Antibody Fv designs against phage tail sheath protein FI

The starting design is an antibody Fv that sits against an exposed β-strand of bacterial phage tail sheath protein FI. All structures and outcomes here are computed, and none has been tested by experiment. Numbering runs sequentially along each chain, not by an antibody scheme.

Target: MDGNSQDWRYVSVRRTMTFLEQSVKLAARQYIFSPNTSDTWLAVKSMITSFLMGVWRSGGLQGSSPADAFQVNVGLGSTMTADDVLNGYLRVSVLVATVRPAEFLVIMFQQEQAKSA

Starting design: VH: EVQLVESGGGVVQPGRSLRLSCAASGFTFSITNMHWVRQAPGKGLEWVAVIFQNPSKKYYADSVKGRFTISRDNSKSTLYLQMNNLRAEDTAVYYCARDLPEKHGNIYRIKPFFDYWGQGTLVTVSS VL: QSVLTQPPSVSAAPGQKVTISCSGSSSNIGRYDVSWYQQLPGTAPKLLIYDNNKRPSGIPDRFSGSKSGTSATLGITGLQTGDEADYYCGTLGSDGYTSVFGGGTKLTVL

Backbone model:
Amino acid sequence: MDGNSQDWRYVSVRRTMTFLEQSVKLAARQYIFSPNTSDTWLAVKSMITSFLMGVWRSGGLQGSSPADAFQVNVGLGSTMTADDVLNGYLRVSVLVATVRPAEFLVIMFQQEQAKSA
Amino acid sequence: EVQLVESGGGVVQPGRSLRLSCAASGFTFSITNMHWVRQAPGKGLEWVAVIFQNPSKKYYADSVKGRFTISRDNSKSTLYLQMNNLRAEDTAVYYCARDLPEKHGNIYRIKPFFDYWGQGTLVTVSS
Amino acid sequence: QSVLTQPPSVSAAPGQKVTISCSGSSSNIGRYDVSWYQQLPGTAPKLLIYDNNKRPSGIPDRFSGSKSGTSATLGITGLQTGDEADYYCGTLGSDGYTSVFGGGTKLTVL
């Protein structure tokens, strides 16, 4: 039977990852008219981190601490190259722990920032 | 497309230090874990160290613990191994390797299997 | 000593089948999935099998893997002279953070 199997917990994380993917998209869209700079990246990272903290606190993620449970990256040299930034792209990665200590899931999301012209 | 290129090997005397580099390209370096694996001449593979995508998570083989330090610079897509107090038994070809980023749509599953390896750099420790 | 035990060598004629065993313990193979690597002479290792029995893209289906209890097996059918190499099994160590390899098996095709 499938009660508390590894498959059951993986399926729960997949449903959460789909929800998180949609949430990352919505968060990044709030900054689509902002300059593609480190201040914007920090703001996006902070918003997504606050959201994930809430999900973790409610028991929706694996990990005994937030640092074990998830990581949000937005930045030059982490998710974007200099060319990406110049071409107007903002890229976010969200890493989520699984039950296996050396395994994790990654959402990669990007959008093209709006230009004044 | 995916490339891992090690450098920094050479001949050194026991007790000295070397720093190895591994330049990565063709993938998003920051999302996966990186490893060093070594192979002494005529011998098998020996795992040396891992650094996780969370770079505060580092683990070492007992044979190198306290002497070697693994690090990474995601802005340069480069992995490092600082090797201090080198011994004759550290003589080997040193490979860098990545954990498999298996793609499922917009989600990657990072798995602890080495899907790409560099060609290696030789370290010889001799008096 | 290697944490995982493999035979030092195996041999078989072209066209034949060979298996390579990898024995571990309940704390490694019994708990974690197994990978297999091929190392052709003078080259870096290449991933042949992951997740016990999956092949990466580009690896022909004559290579197969399996795991039972604390042991794993690599199977190679239709042996070719180009399969002559060293083969290593690998898995996670007991802590779930470190990696361990078998001692390697030299395959001779003759």

CDR-H3 runs alongside the strand, with VH N106, Y108 and I110 making backbone hydrogen bonds to target M108, V106 and F104. VH I107 and R109 cover target L105, and R109 forms a salt bridge with target E103. From CDR-H2, VH Q53 lies against target L95 and F104. VL meets the loop before the strand, where VL D33 pairs with target R100.

The first design changes VH I to Q at position 107, Y to F at 108 and R to N at 109. Its predicted binding falls far short of the starting design's. No reliable pose emerges, so only the old contacts can be read. Glutamine replaces a hydrophobic side chain lying against target M17 and L105, and asparagine cannot keep the salt bridge to target E103. Either could contribute.

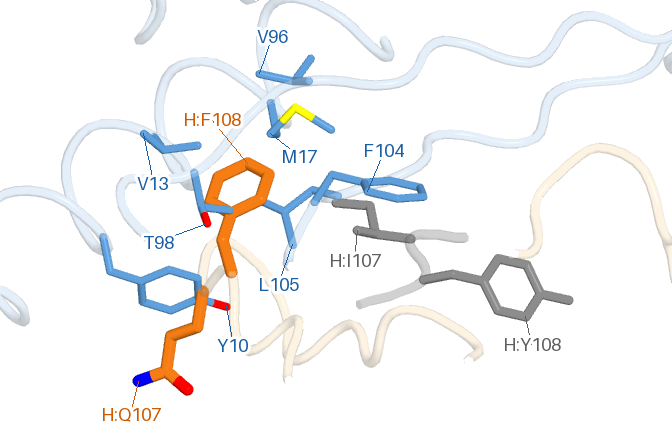
VH I107Q and Y108F, laid onto the earlier design's pose near target M17, F104 and L105, with old side chains gray, new ones orange and target residues blue. Here and below, any dashes link polar atoms that lie close in one sampled model; the discussion ignores those that don't recur across predictions.

The next combines VH P to I at position 101, VH N to D at 106 and VL S to T at 99. On this prediction, binding would be about the same. VH 106 gives up its hydrogen bonds to target E21 and M108 and puts a negative charge beside E21, with no evident net cost. The other two positions stay off the target. The starting design remains the working design.

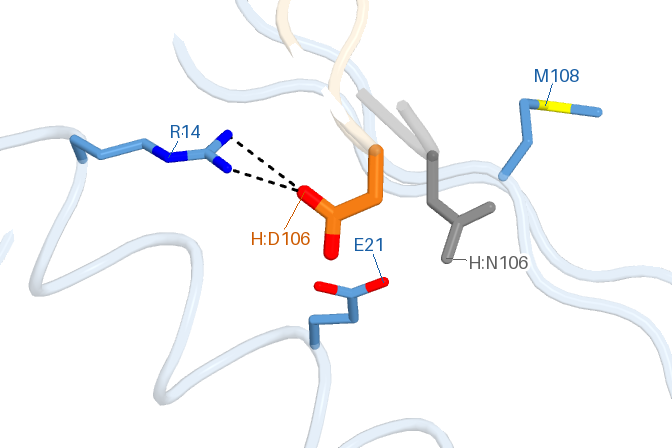
VH N106D with target R14, E21 and M108.

Another takes VH N to A at position 33, VH I to V at 110 and VL Y to R at 97. It is predicted to be much the weaker binder, and its placement is uncertain. Beforehand, VH N33 only grazes target A102 and F104, VH I110 covers target F104 and V106, and VL Y97 rests on target P101. Arginine there might be repelled by target R100, but the effects cannot be separated.

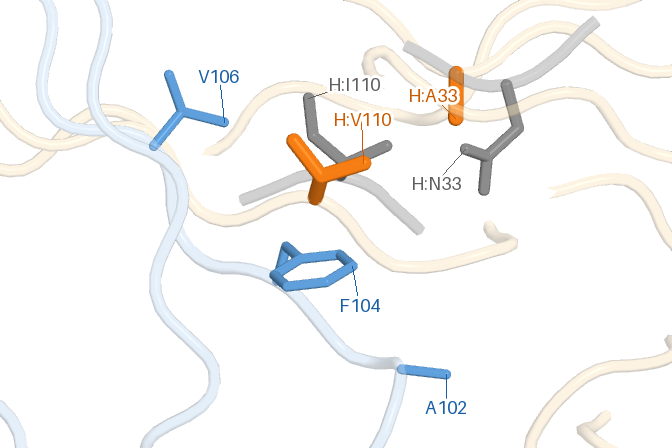
VH I110V and N33A with target A102, F104 and V106.

Carrying VH P to I at position 101, VH I to V at 110 and VL Y to H at 32, the binder is expected to bind better than the working design. VH V110 keeps its backbone bond and side-chain contact with target F104 but loses target V106, while VH I101 stays out of contact. VL H32 and L92 take over target P101 from VL Y97, and VL D51 gains a salt bridge to target R100. A closer VL fit may explain the gain. All three substitutions carry forward.

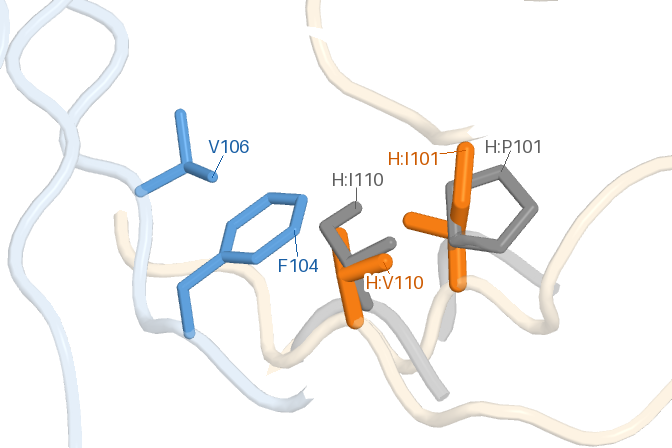
VH I110V and P101I with target F104 and V106.

Next come VH F to R at position 52, H to Y at 104 and I to L at 107. Modelled binding outperforms the working design. VH Y104 reaches target Y10 and L105, which histidine did not. VH L107 adds target E21 and I107 to the contact with M17, and VH R52 meets target F104 where phenylalanine met A102. Broader burial plausibly outweighs losing the VL D51 salt bridge and the VH N106 backbone bond. All three are kept.

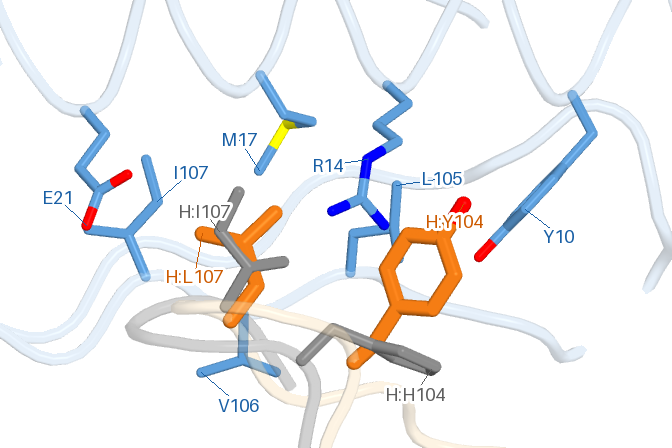
VH I107L and H104Y with target Y10, M17, E21, L105 and I107.

The following design reverts VH Y to H at position 104 and V to I at 110, and adds VL K to E at 54. On this prediction, binding would be little different. VH 104 loses its contacts, VH I110 regains packing with target F104 and V106, and VL 54 remains clear of the target. The loss and gain may cancel. The working design stands.

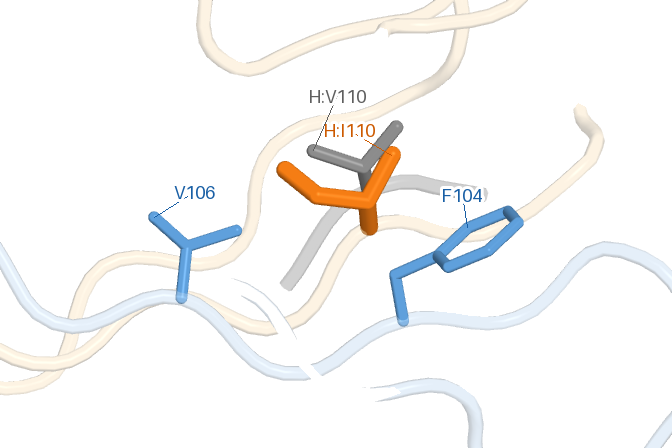
VH V110I with target F104 and V106.

With VH G to N at position 105, R to N at 109 and V to P at 110, the design is computed to be a far weaker binder. It has no dependable pose. Proline lacks the amide hydrogen used in strand pairing, so it could break the backbone link to target F104. Asparagine also removes the long side chain lying over target E103 and L105. VH G105 had no regular contact, though glycine may help the loop turn.

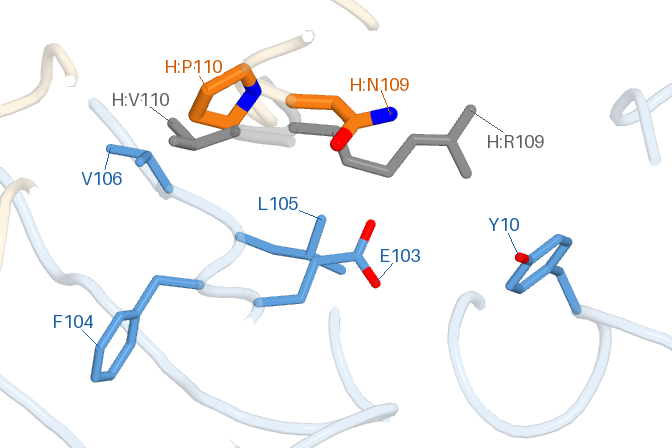
VH R109N and V110P with target E103, F104 and L105.

Carrying only VH R to V at position 52, the binder is predicted to bind far worse. Arginine lies against target F104, whereas valine makes no lasting contact, and VH T28, S30 and K57 lose packing too. Since phenylalanine also reached the target from here, the need is probably for reach more than charge.

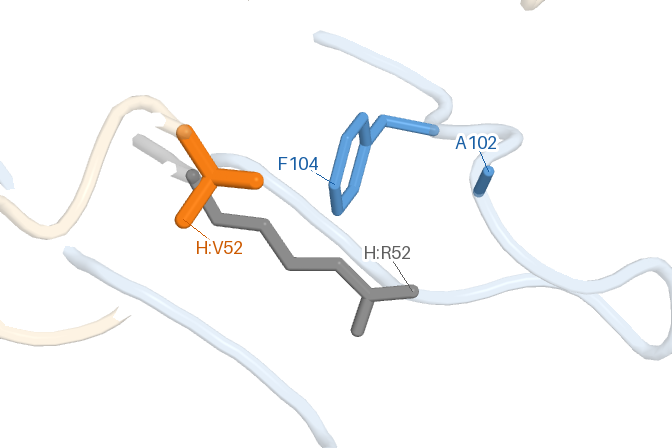
VH R52V with target A102 and F104.

The next design changes VH N to A at position 33. Its predicted binding surpasses the working design's. Asparagine only brushes target A102 and F104, and alanine stays clear. VH R52, however, moves from target F104 to A102, packing there and hydrogen bonding to its backbone. The smaller neighbour seems to give arginine room. This becomes the working design, and shows that the substitution is not harmful in every background.

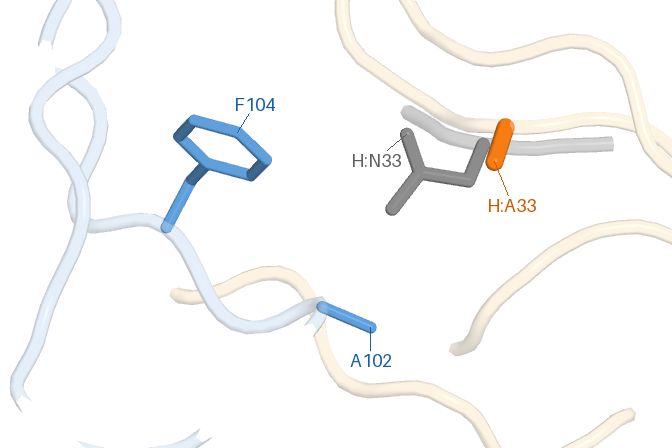
VH N33A with target A102 and F104.

Changing VL L to S at position 92 would, on this prediction, leave binding much as it is. VL 92 and H32 both lose target P101, but VL Y97 moves onto P101 and A102, apparently compensating. Leucine is retained.

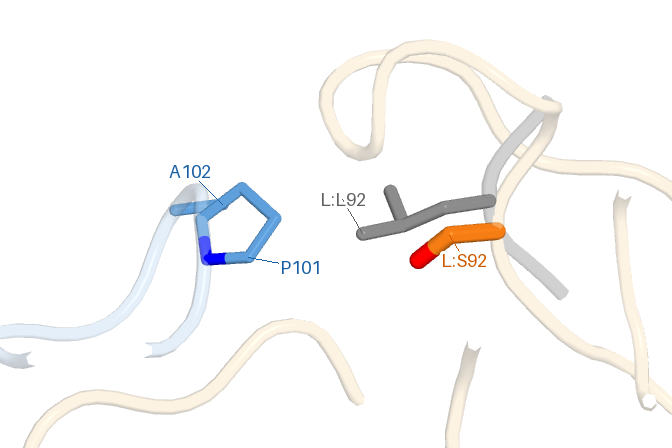
VL L92S with target P101 and A102.

With VH Y to F at position 108, the design is modelled as neither stronger nor weaker. Both residues make the backbone bond to target V106 and lie against target M108, so the hydroxyl looks dispensable. Tyrosine stays, and suspicion in the first design shifts to its other two substitutions.

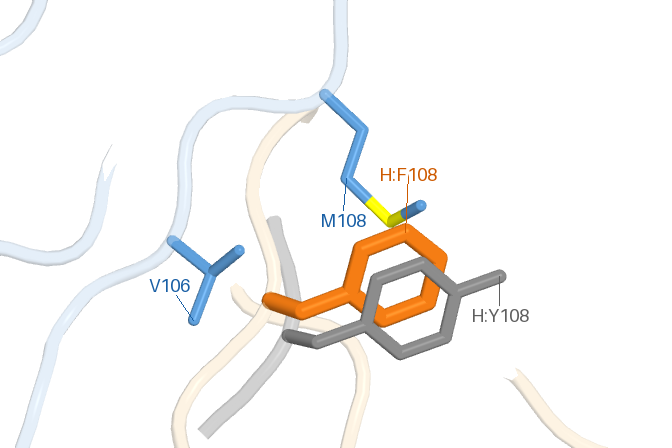
VH Y108F with target V106 and M108.

Carrying VH P to K at position 112, VL D to E at 33 and VL G to L at 96, the binder is expected to bind much worse. VH K112 still touches target A102, VL E33 keeps the salt bridge to target R100, and VL L96 gains packing with target P101. However, VH R52 leaves target A102 for A67 and D68, and VH K57 loses its salt bridge to D68. Extra bulk may crowd the target loop, though the contacts do not settle this.

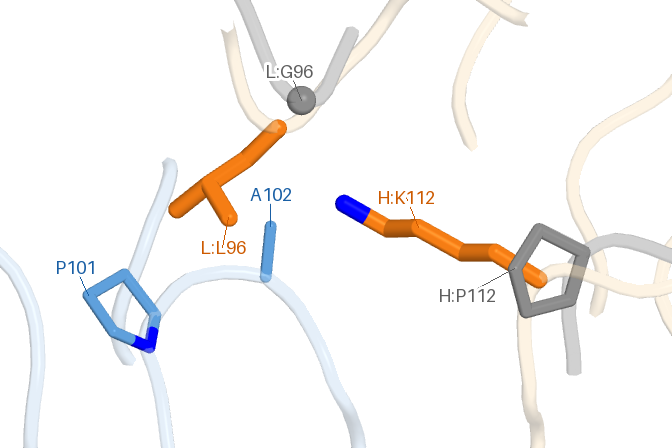
VH P112K and VL G96L with target P101 and A102.

For VL N to D at position 52, computed binding parallels the working design. Neither residue engages the target, and the substitution is not kept.

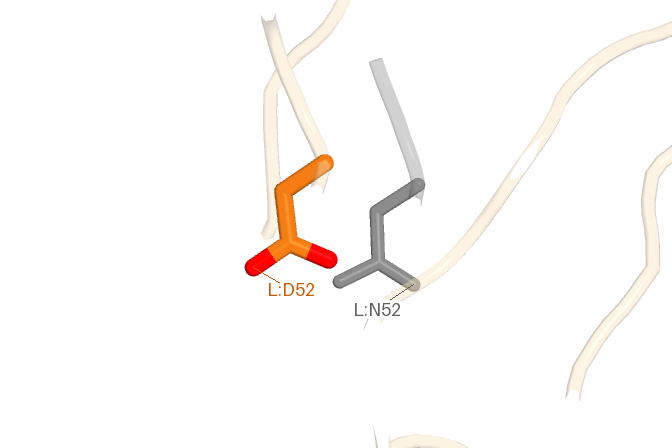
VL N52D, with no target residue close enough to draw.

Another design combines VH Q to L at position 53, VL D to Y at 33 and VL L to F at 92. On this prediction, binding would be far weaker. VH L53 still meets target L95 and F104, but both it and VH N54 lose hydrogen bonds to target Q71. VL F92 keeps target P101. VL Y33 touches target R100 without balancing its charge, and VH R109 now sits near that same arginine. Lost polar pairing is a likely cause.

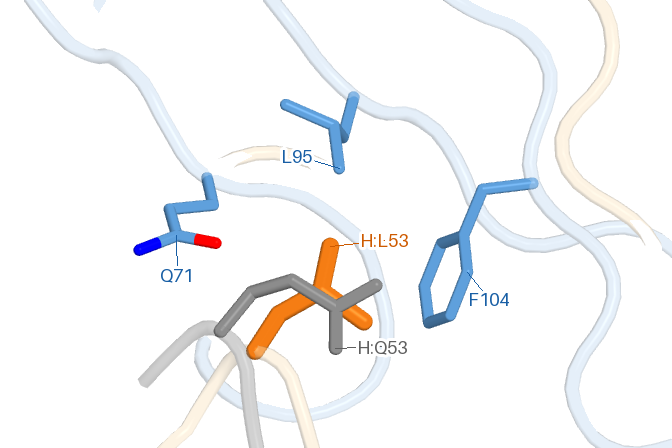
VH Q53L with target Q71, L95 and F104.

With VH I to V at position 31, Y to E at 104 and V to L at 110, the design is predicted to be the weaker binder. VH V31 trades target V106 for L95 and M108, and VH L110 adds packing with target F104 and V106. VH E104 hardly reaches target L105, a hydrophobic surface ill suited to a carboxylate. That may contribute, as may contacts lost by VH T28, VH L107 and VL H32.

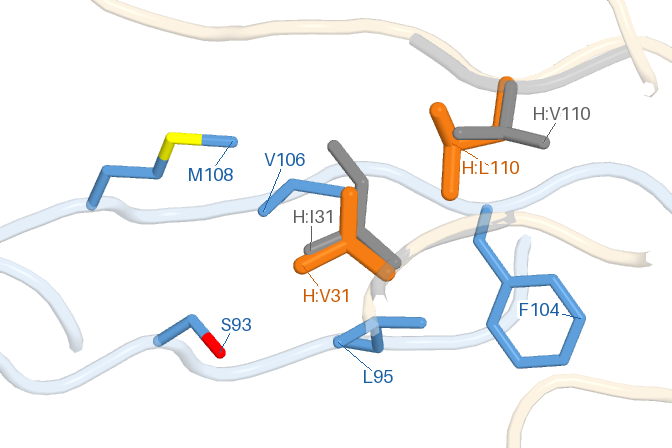
VH V110L and I31V with target L95, F104, V106 and M108.

Carrying VH Q to N at position 53, the binder is computed to bind far worse. One methylene shorter, asparagine keeps target L95 but loses target F104 and the hydrogen bond to target Q71. VH R52 also loses its bond to target A102. Glutamine's length appears to hold this part of CDR-H2 in place.

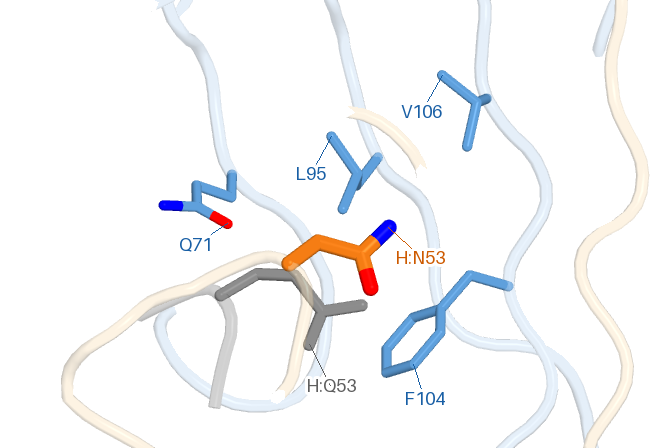
VH Q53N with target Q71, L95 and F104.

The best design overall is the working design established by VH N to A at position 33. It also carries VH R52, I101, Y104, L107 and V110, and VL H32. It is predicted to bind far better than the start, with a confidently modelled interface.

Final design: VH: EVQLVESGGGVVQPGRSLRLSCAASGFTFSITAMHWVRQAPGKGLEWVAVIRQNPSKKYYADSVKGRFTISRDNSKSTLYLQMNNLRAEDTAVYYCARDLIEKYGNLYRVKPFFDYWGQGTLVTVSS VL: QSVLTQPPSVSAAPGQKVTISCSGSSSNIGRHDVSWYQQLPGTAPKLLIYDNNKRPSGIPDRFSGSKSGTSATLGITGLQTGDEADYYCGTLGSDGYTSVFGGGTKLTVL

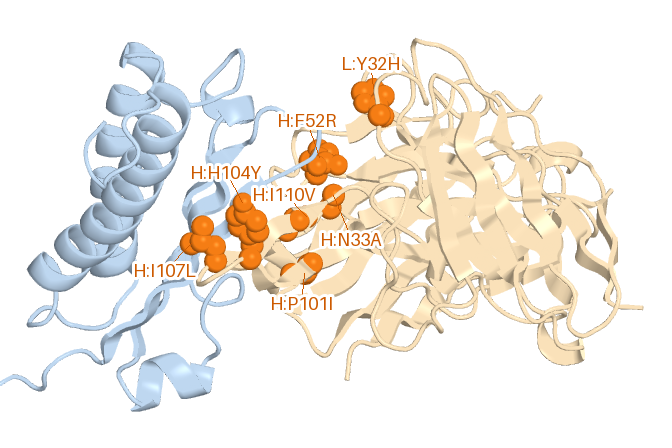
The whole final complex, with the target pale blue, the binder pale orange and side chains that differ from the start as orange spheres.

For this target, the predictions favor CDR-H3 backbone pairing from VH 108 and 110 to target V106 and F104. Either tyrosine or phenylalanine suits VH 108, and valine or isoleucine suits VH 110. Beside them, the favored designs put a hydrophobic residue at VH 107 against target M17, and arginine at VH 109 over target E103 and L105. CDR-H2 does best with a long side chain at VH 52, given room by a small one at VH 33, and glutamine at VH 53 against target L95 and F104. Aspartate at VL 33 complements target R100, while several VL arrangements can cover target P101.

The clearest changes to avoid are valine at VH 52 and asparagine at VH 53, each a large predicted loss on its own. Asparagine at VH 109, proline at VH 110, glutamine at VH 107 and added bulk around target P101 and A102 are also suspect, though that evidence comes only from combined substitutions.